The target is a NADAR domain-containing protein from Glomeraceae.

Target sequence: MEKSVIKFYGVGNKWGEFSNFFKAEILIDEETWSTTEHYFQAQKFPSQPEIQQKIRNFAEPGQAAKFSRKHSGLRSDWEQIKDGVMRNALIAKFTQHQDLKEKLLSTGDAELVEASPTDSYWGNATRSDGSEGFNKLGRLLMEIRETLANEQQE

Starting minibinder: EESEFALMYRFLKQEIKELLEVDGNPEAIESLLQRLERIDPGNEEASEEEFNEVVKELRKYVTR

Co-folded model of the target and the binder:
Amino acid sequence: MEKSVIKFYGVGNKWGEFSNFFKAEILIDEETWSTTEHYFQAQKFPSQPEIQQKIRNFAEPGQAAKFSRKHSGLRSDWEQIKDGVMRNALIAKFTQHQDLKEKLLSTGDAELVEASPTDSYWGNATRSDGSEGFNKLGRLLMEIRETLANEQQE
Amino acid sequence: EESEFALMYRFLKQEIKELLEVDGNPEAIESLLQRLERIDPGNEEASEEEFNEVVKELRKYVTR
């Protein structure tokens, strides 16, 4: 049997709970973050706590993302660790909010795809060579779903 | 049901709207929204080139 596919993008659409922009407060290392996006962007600048606090304090995740794109001082190992940073944020989100955990589990074994129009790493946007994007966000969500499903059976 | 092009159109529209809420240069992004709104999501053949140009321009504001 072929698996169903859930394409998601944007907080205002169906499955918007899977967006990094979805407002769901998370606690990581004794600090609260309004969204996984705020946390993700702040981890780009670990040696600049004043910048991390500025990112943390933006009302909207898009402001955090825009500021981070323009700010110099990105950690030199970002490309190696960014998947782990995202995983940590998503684990917090889907373990700390029971309703979100249940929503994620409700997708069963469906393939989850961030159908981003523009992002070919986290989403499935077409890359410059014509190939489909990596969908790393969807892959992480499916990993976390499997982990949570196994724990629920215990 | 909703075609792949229509789905991509709807998601691109949402992305532009979210960017309008936070960007300090709303005139440029509002222009992208207007260009997108002139595209017929039901007619990929007629729309594909302009859709791809809107995506290309939007990437200047959203690369993560």

Every structure and effect on binding described here comes from computation, not experiment.

What does V22I do to the starting design, our first template? The binder's Val22, in helix 1, rests against the target's Gly62 and Gln63. The mutant ranks about the same and is not kept. Isoleucine touches the same residues, so its extra carbon seems to add little.

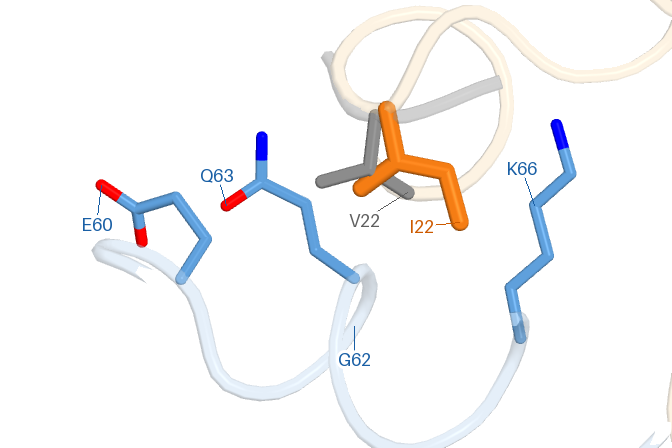
V22I near the target's Gly62 and Gln63, with the old side chain gray, the new one orange and target residues blue. Only one of the repeated predictions is pictured each time, with dashes for its possible hydrogen bonds; only those that persist from model to model count as bonds in the text.

How do E4Q and L12R fare together? In helix 1, Glu4 forms a salt bridge with the target's Lys7, and Leu12 lies against its Pro117. The pair is expected to reduce affinity sharply. No reliable pose emerges; losing the charge pair or putting a charge beside proline could be responsible.

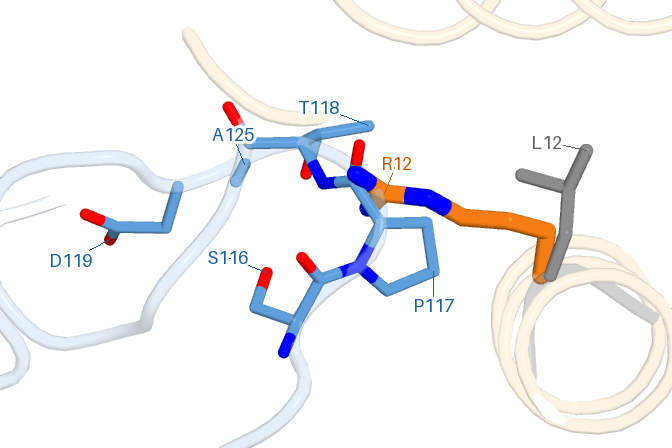
L12R overlaid on the template's pose, near the target's Ser116, Pro117 and Thr118.

What if R64E reverses the last residue's charge? Arg64 pairs with the target's Glu114 and Asp119 and leans on its Trp122. The ranking hardly moves, and the template stays. Glutamate instead hydrogen-bonds to the target's Ser120, suggesting that the tail can find other partners.

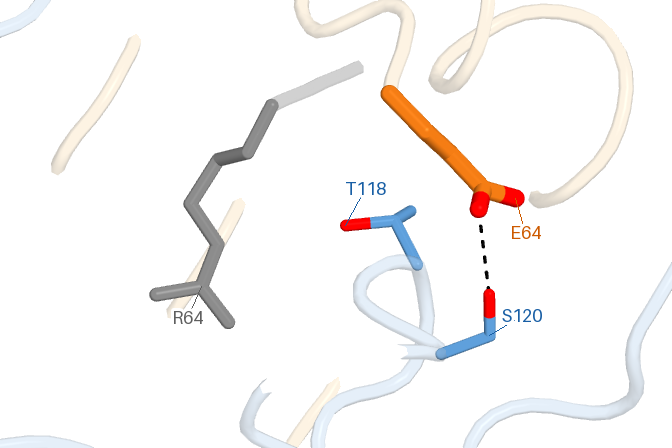
R64E near the target's Thr118 and Ser120, with the old binder overlaid on the new pose.

What about E4L alone? It replaces the binder's acidic partner for the target's Lys7 with a hydrophobic residue. This mutant ranks lower. Its pose is uncertain, but leucine cannot form a salt bridge, which suggests that the charge matters.

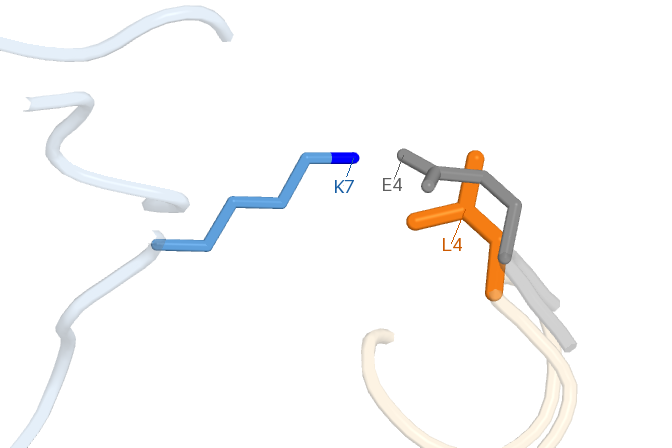
E4L beside the target's Lys7.

How does the binder respond to Q14N and R59K? Gln14 grazes the target's Gly10, Gly12 and Asn13, while Arg59, in helix 3, touches its Thr118 and hydrogen-bonds to its Thr126 backbone. Predicted affinity holds steady, and neither mutation is kept. Asn14 remains peripheral and Lys59 retains only the Thr118 contact, so the Thr126 bond looks dispensable.

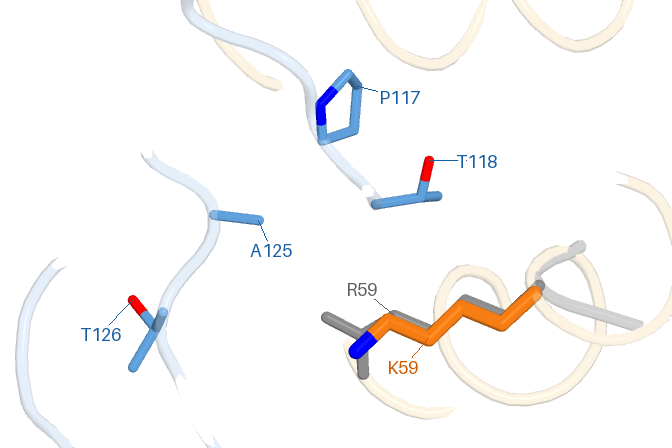
R59K near the target's Thr118 and Thr126.

What happens with E4R and L7W? The binder's Glu4 and Leu7 both meet the target's Lys7, through charge and packing respectively. The combination is expected to reduce affinity. With no dependable pose, repulsion between arginine and lysine and crowding by tryptophan both remain possible causes.

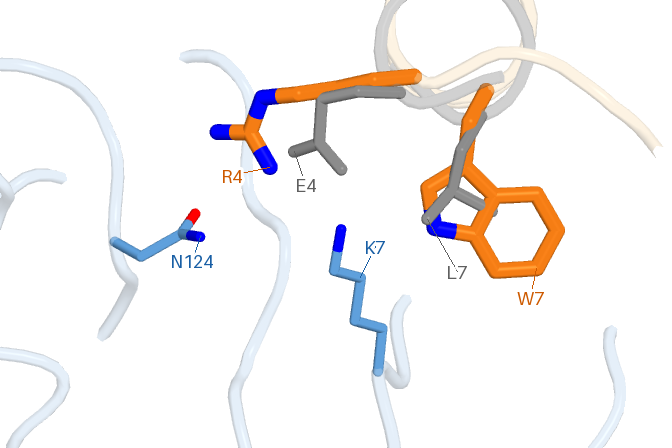
L7W and E4R near the target's Lys7 and Asn124.

Does T63A make a difference? Thr63, in the binder's tail, only brushes the target's Arg69. The mutant ties with the template and is set aside. Alanine brushes the same residue, so the threonine side chain probably contributes little.

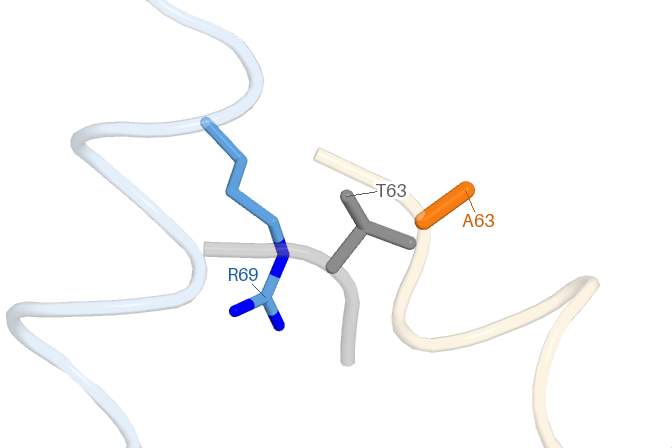
T63A beside the target's Arg69.

Where do F11N and G24D lead? Phe11, in helix 1, spreads across the target's Lys7, Phe8, Tyr9, Asn13, Ala115 and Pro117, while Gly24, in a loop, barely reaches its Lys66. The pair is expected to enhance affinity greatly and becomes the template.

Asn11 still touches the target's Tyr9 and Pro117 and hydrogen-bonds to its Ala115 backbone, and Asp24 forms a salt bridge with Lys66. The binder's Arg10 loses its bond to the target's Asn13, but its Met8 settles onto target residues Ala115 through Pro117. A smaller residue at 11 may let the helix sit closer, although the credit cannot be divided between the mutations.

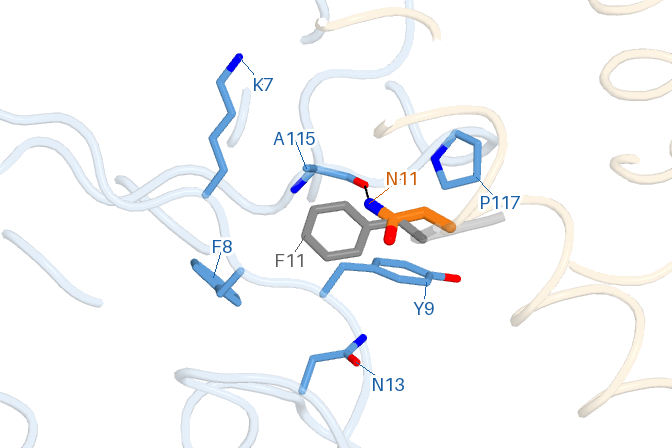
F11N among the target's Tyr9, Ala115 and Pro117.

What comes of K60P, late in helix 3? Lys60 has no stable contact with the target. The mutant ranks higher and takes over as the template. Proline itself only skims the target's Arg69, but the backbones of the binder's Thr63 and Arg64 now hydrogen-bond to the target's Arg69 and Lys44, respectively. Proline's restricted backbone may steer the tail into place.

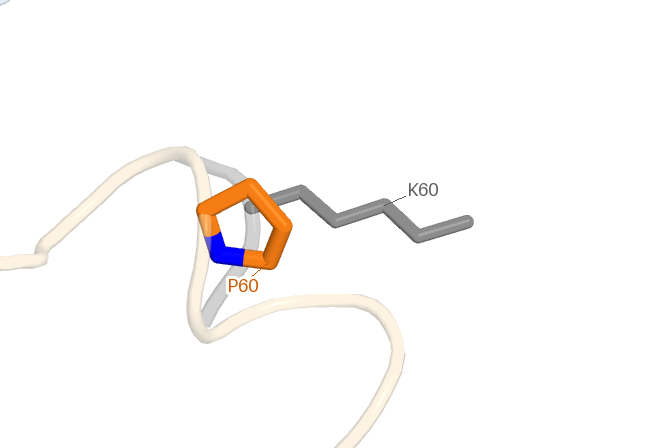
K60P, with no target residue close enough to draw.

How about Y61D with R64N? Tyr61 bonds through its backbone to the target's Arg69, and Arg64 engages its Lys44, Glu114, Asp119 and Trp122. The mutant ranks far lower. It has no trustworthy pose, and removing either large side chain might unsettle the tail.

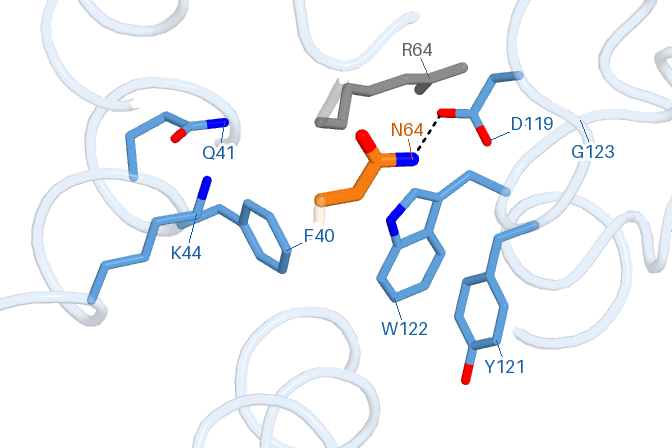
R64N near the target's Lys44, Asp119 and Trp122.

What do E21K and D23E bring? Glu21, in helix 1, makes no lasting target contact, and Asp23, in the following loop, grazes the target's Lys66. Together they are expected to enhance affinity, and both join the template. Lys21 and Glu23 engage the target no more than their predecessors did, so the contacts leave this gain unexplained.

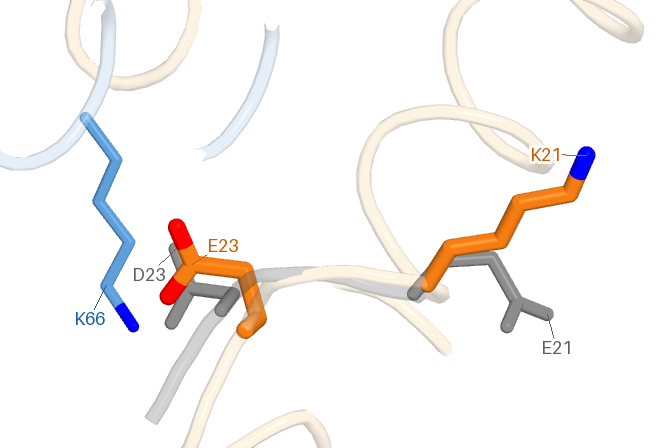
D23E and E21K near the target's Lys66.

What is the effect of E18Y and T63E? Glu18, in helix 1, has no steady partner on the target, while Thr63 bonds through its backbone to the target's Arg69. Little changes in rank, so the template stands. Glu63 keeps the backbone bond, and Tyr18 touches the target's Phe21 and hydrogen-bonds to its Glu60 and Gly62. Shifts in the contacts of the binder's Val22 and Arg64 may offset these additions.

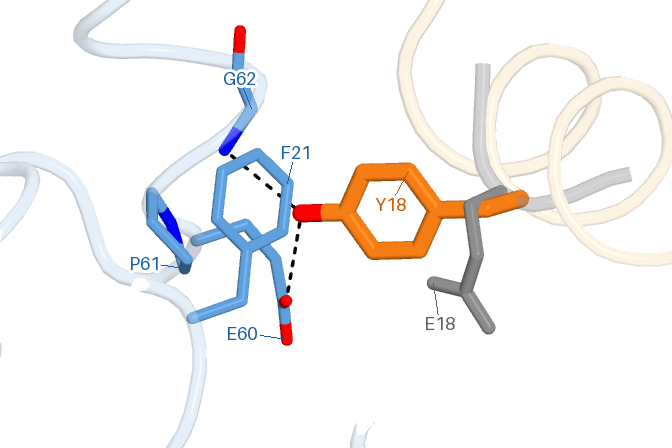
E18Y near the target's Phe21, Glu60 and Gly62.

How do N11Q and R59M compare with the template? Asn11 and Arg59 hydrogen-bond to the target's backbone at Ala115 and Thr118, respectively. Predicted affinity falls steeply. Both replacements still touch the target, but those bonds vanish, along with the packing of the binder's Met8. Glutamine may be too long to seat the helix, though R59M could share the blame.

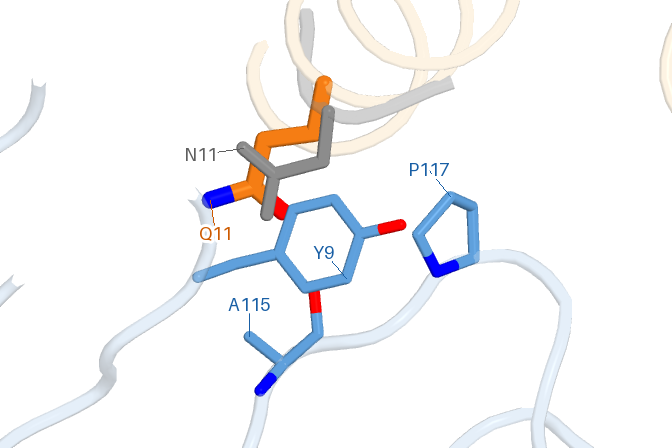
N11Q near the target's Tyr9, Ala115 and Pro117.

And E18Y by itself? Again it replaces a glutamate with no regular target contact. The mutant ranks level with the template and is not adopted. Tyrosine reaches the same target patch, while the binder's Val22 leaves Gly62 and its Arg64 swaps the target's Glu114 for Glu37. Contacts seem to be traded without net benefit.

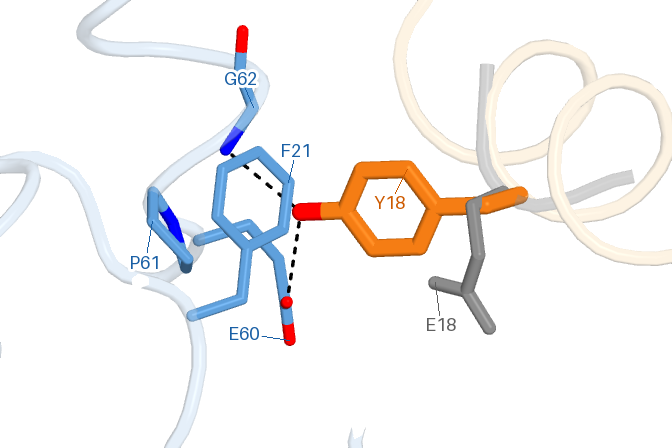
E18Y alone, beside the target's Phe21, Glu60 and Gly62.

What follows from E15A and E45K? Glu15 packs against and hydrogen-bonds to the target's Tyr9 and Thr118, whereas Glu45, in helix 3, has no steady contact. No real change in affinity is expected, and the template remains. Ala15 barely reaches Tyr9 and Lys45 finds no partner, so Glu15 may matter less than its contacts suggest.

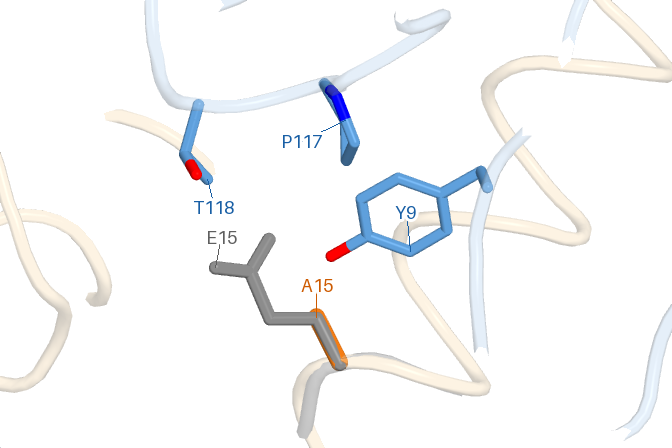
E15A near the target's Tyr9 and Thr118.

Do I39L and E57Q shift anything? Neither Ile39, in a loop, nor Glu57, in helix 3, consistently touches the target. The ranking is essentially unchanged, and both mutations are left behind. Their replacements find no partners either, which probably explains the tie.

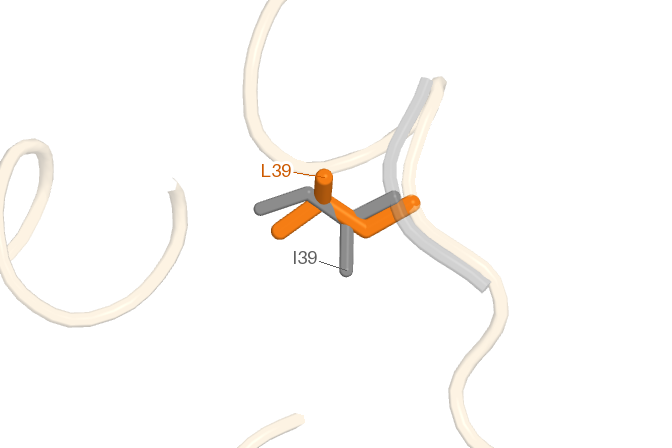
I39L, with no target residue near enough to show.

What about L7V with R64K? Leu7 rests on the target's Lys7, and Arg64 bridges to its Glu114 and Asp119 beside Trp122. A large drop in affinity is predicted. The shorter valine loses contact, while Lys64 stays by Trp122 but pairs with the target's Glu37 instead. The binder's Thr63 also releases the target's Arg69. Either end could be responsible, and the earlier tolerance of R64E cautions against blaming the lost salt bridges alone.

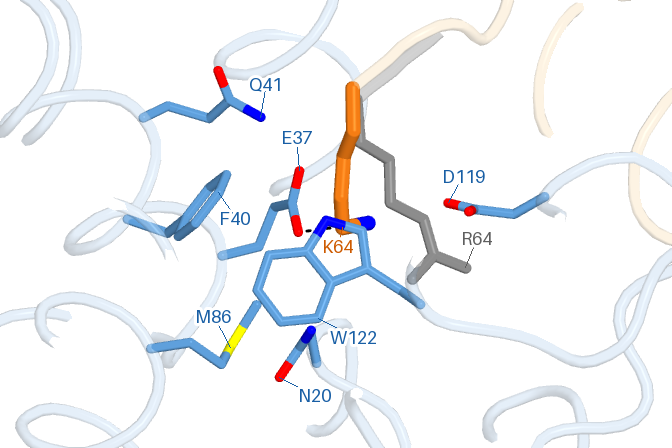
R64K near the target's Glu37, Phe40 and Trp122.

How does V62Q play out? Val62, at the end of helix 3, sits against the target's Thr118. The mutant ranks alongside the template without replacing it. Glutamine hydrogen-bonds to the Thr118 backbone while the binder's Arg59 stops doing so, and contacts around the target's Arg69 reshuffle. The exchanges appear to balance.

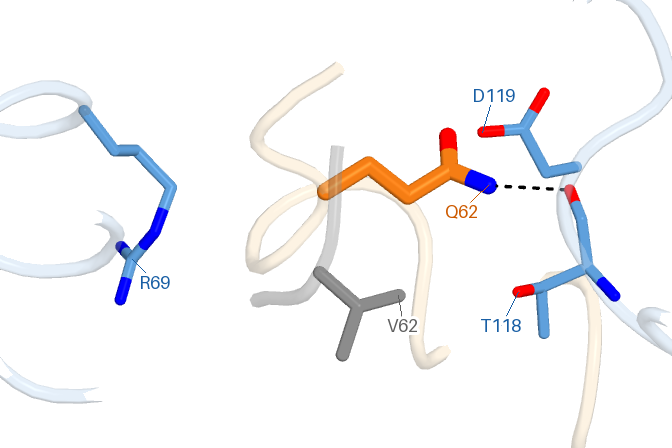
V62Q near the target's Arg69, Thr118 and Asp119.

What happens when E4R is paired with L12F? Glu4 holds the salt bridge to the target's Lys7, and Leu12 touches its Pro117. This mutant ranks much lower. Arg4 turns to the target's Asn124, Thr126 and Glu132, while Phe12 covers its Pro117 and Thr118. These contacts may not make up for the lost Lys7 pairing, or phenylalanine may fit poorly.

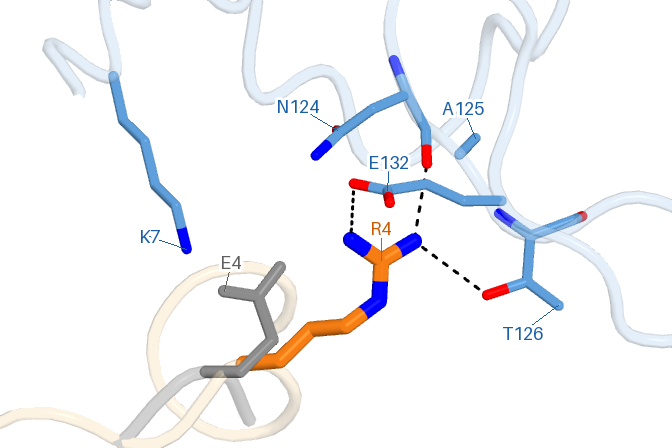
E4R near the target's Lys7, Asn124, Thr126 and Glu132.

The best design carries F11N, E21K, D23E, G24D and K60P. It ranks far above the start and has a confidently predicted interface.

Final sequence: EESEFALMYRNLKQEIKELLKVEDNPEAIESLLQRLERIDPGNEEASEEEFNEVVKELRPYVTR

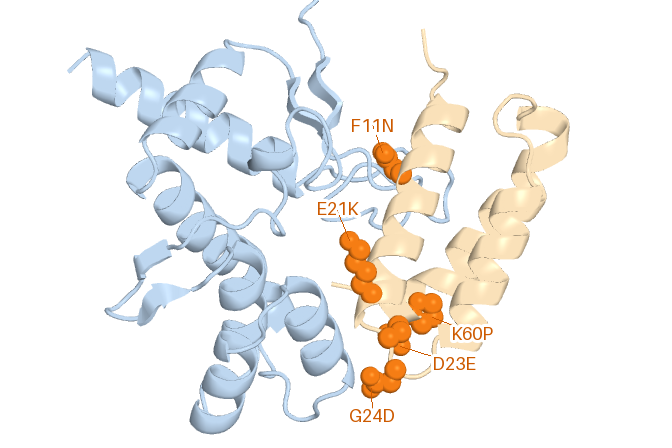
The final complex, with the target pale blue, the binder pale orange and side chains that differ from the start as orange spheres.

The predictions favor a binder with acidic residues facing the target's lysines: Glu4 for Lys7 and Asp24 for Lys66. Between them, helix 1 carries the interface, with Leu7 on the target's Lys7, Met8 and Leu12 around its Pro117, and a compact, polar Asn11 reaching its Ala115 backbone. Asn11 and Asp24 are supported only as a pair, as are Lys21 and Glu23. At the far end, Pro60 appears to help the tail's backbone meet the target's Lys44 and Arg69, with Arg64 a sensible choice beside its Glu114, Asp119 and Trp122.

The clearest thing to avoid is replacing Glu4, since every mutant that does so ranks lower. Changing Leu7 or Leu12, lengthening Asn11, or altering Tyr61 and Arg64 together also looks risky, though that evidence comes from double mutants. Extra contacts from positions 18 and 62 bring no predicted gain.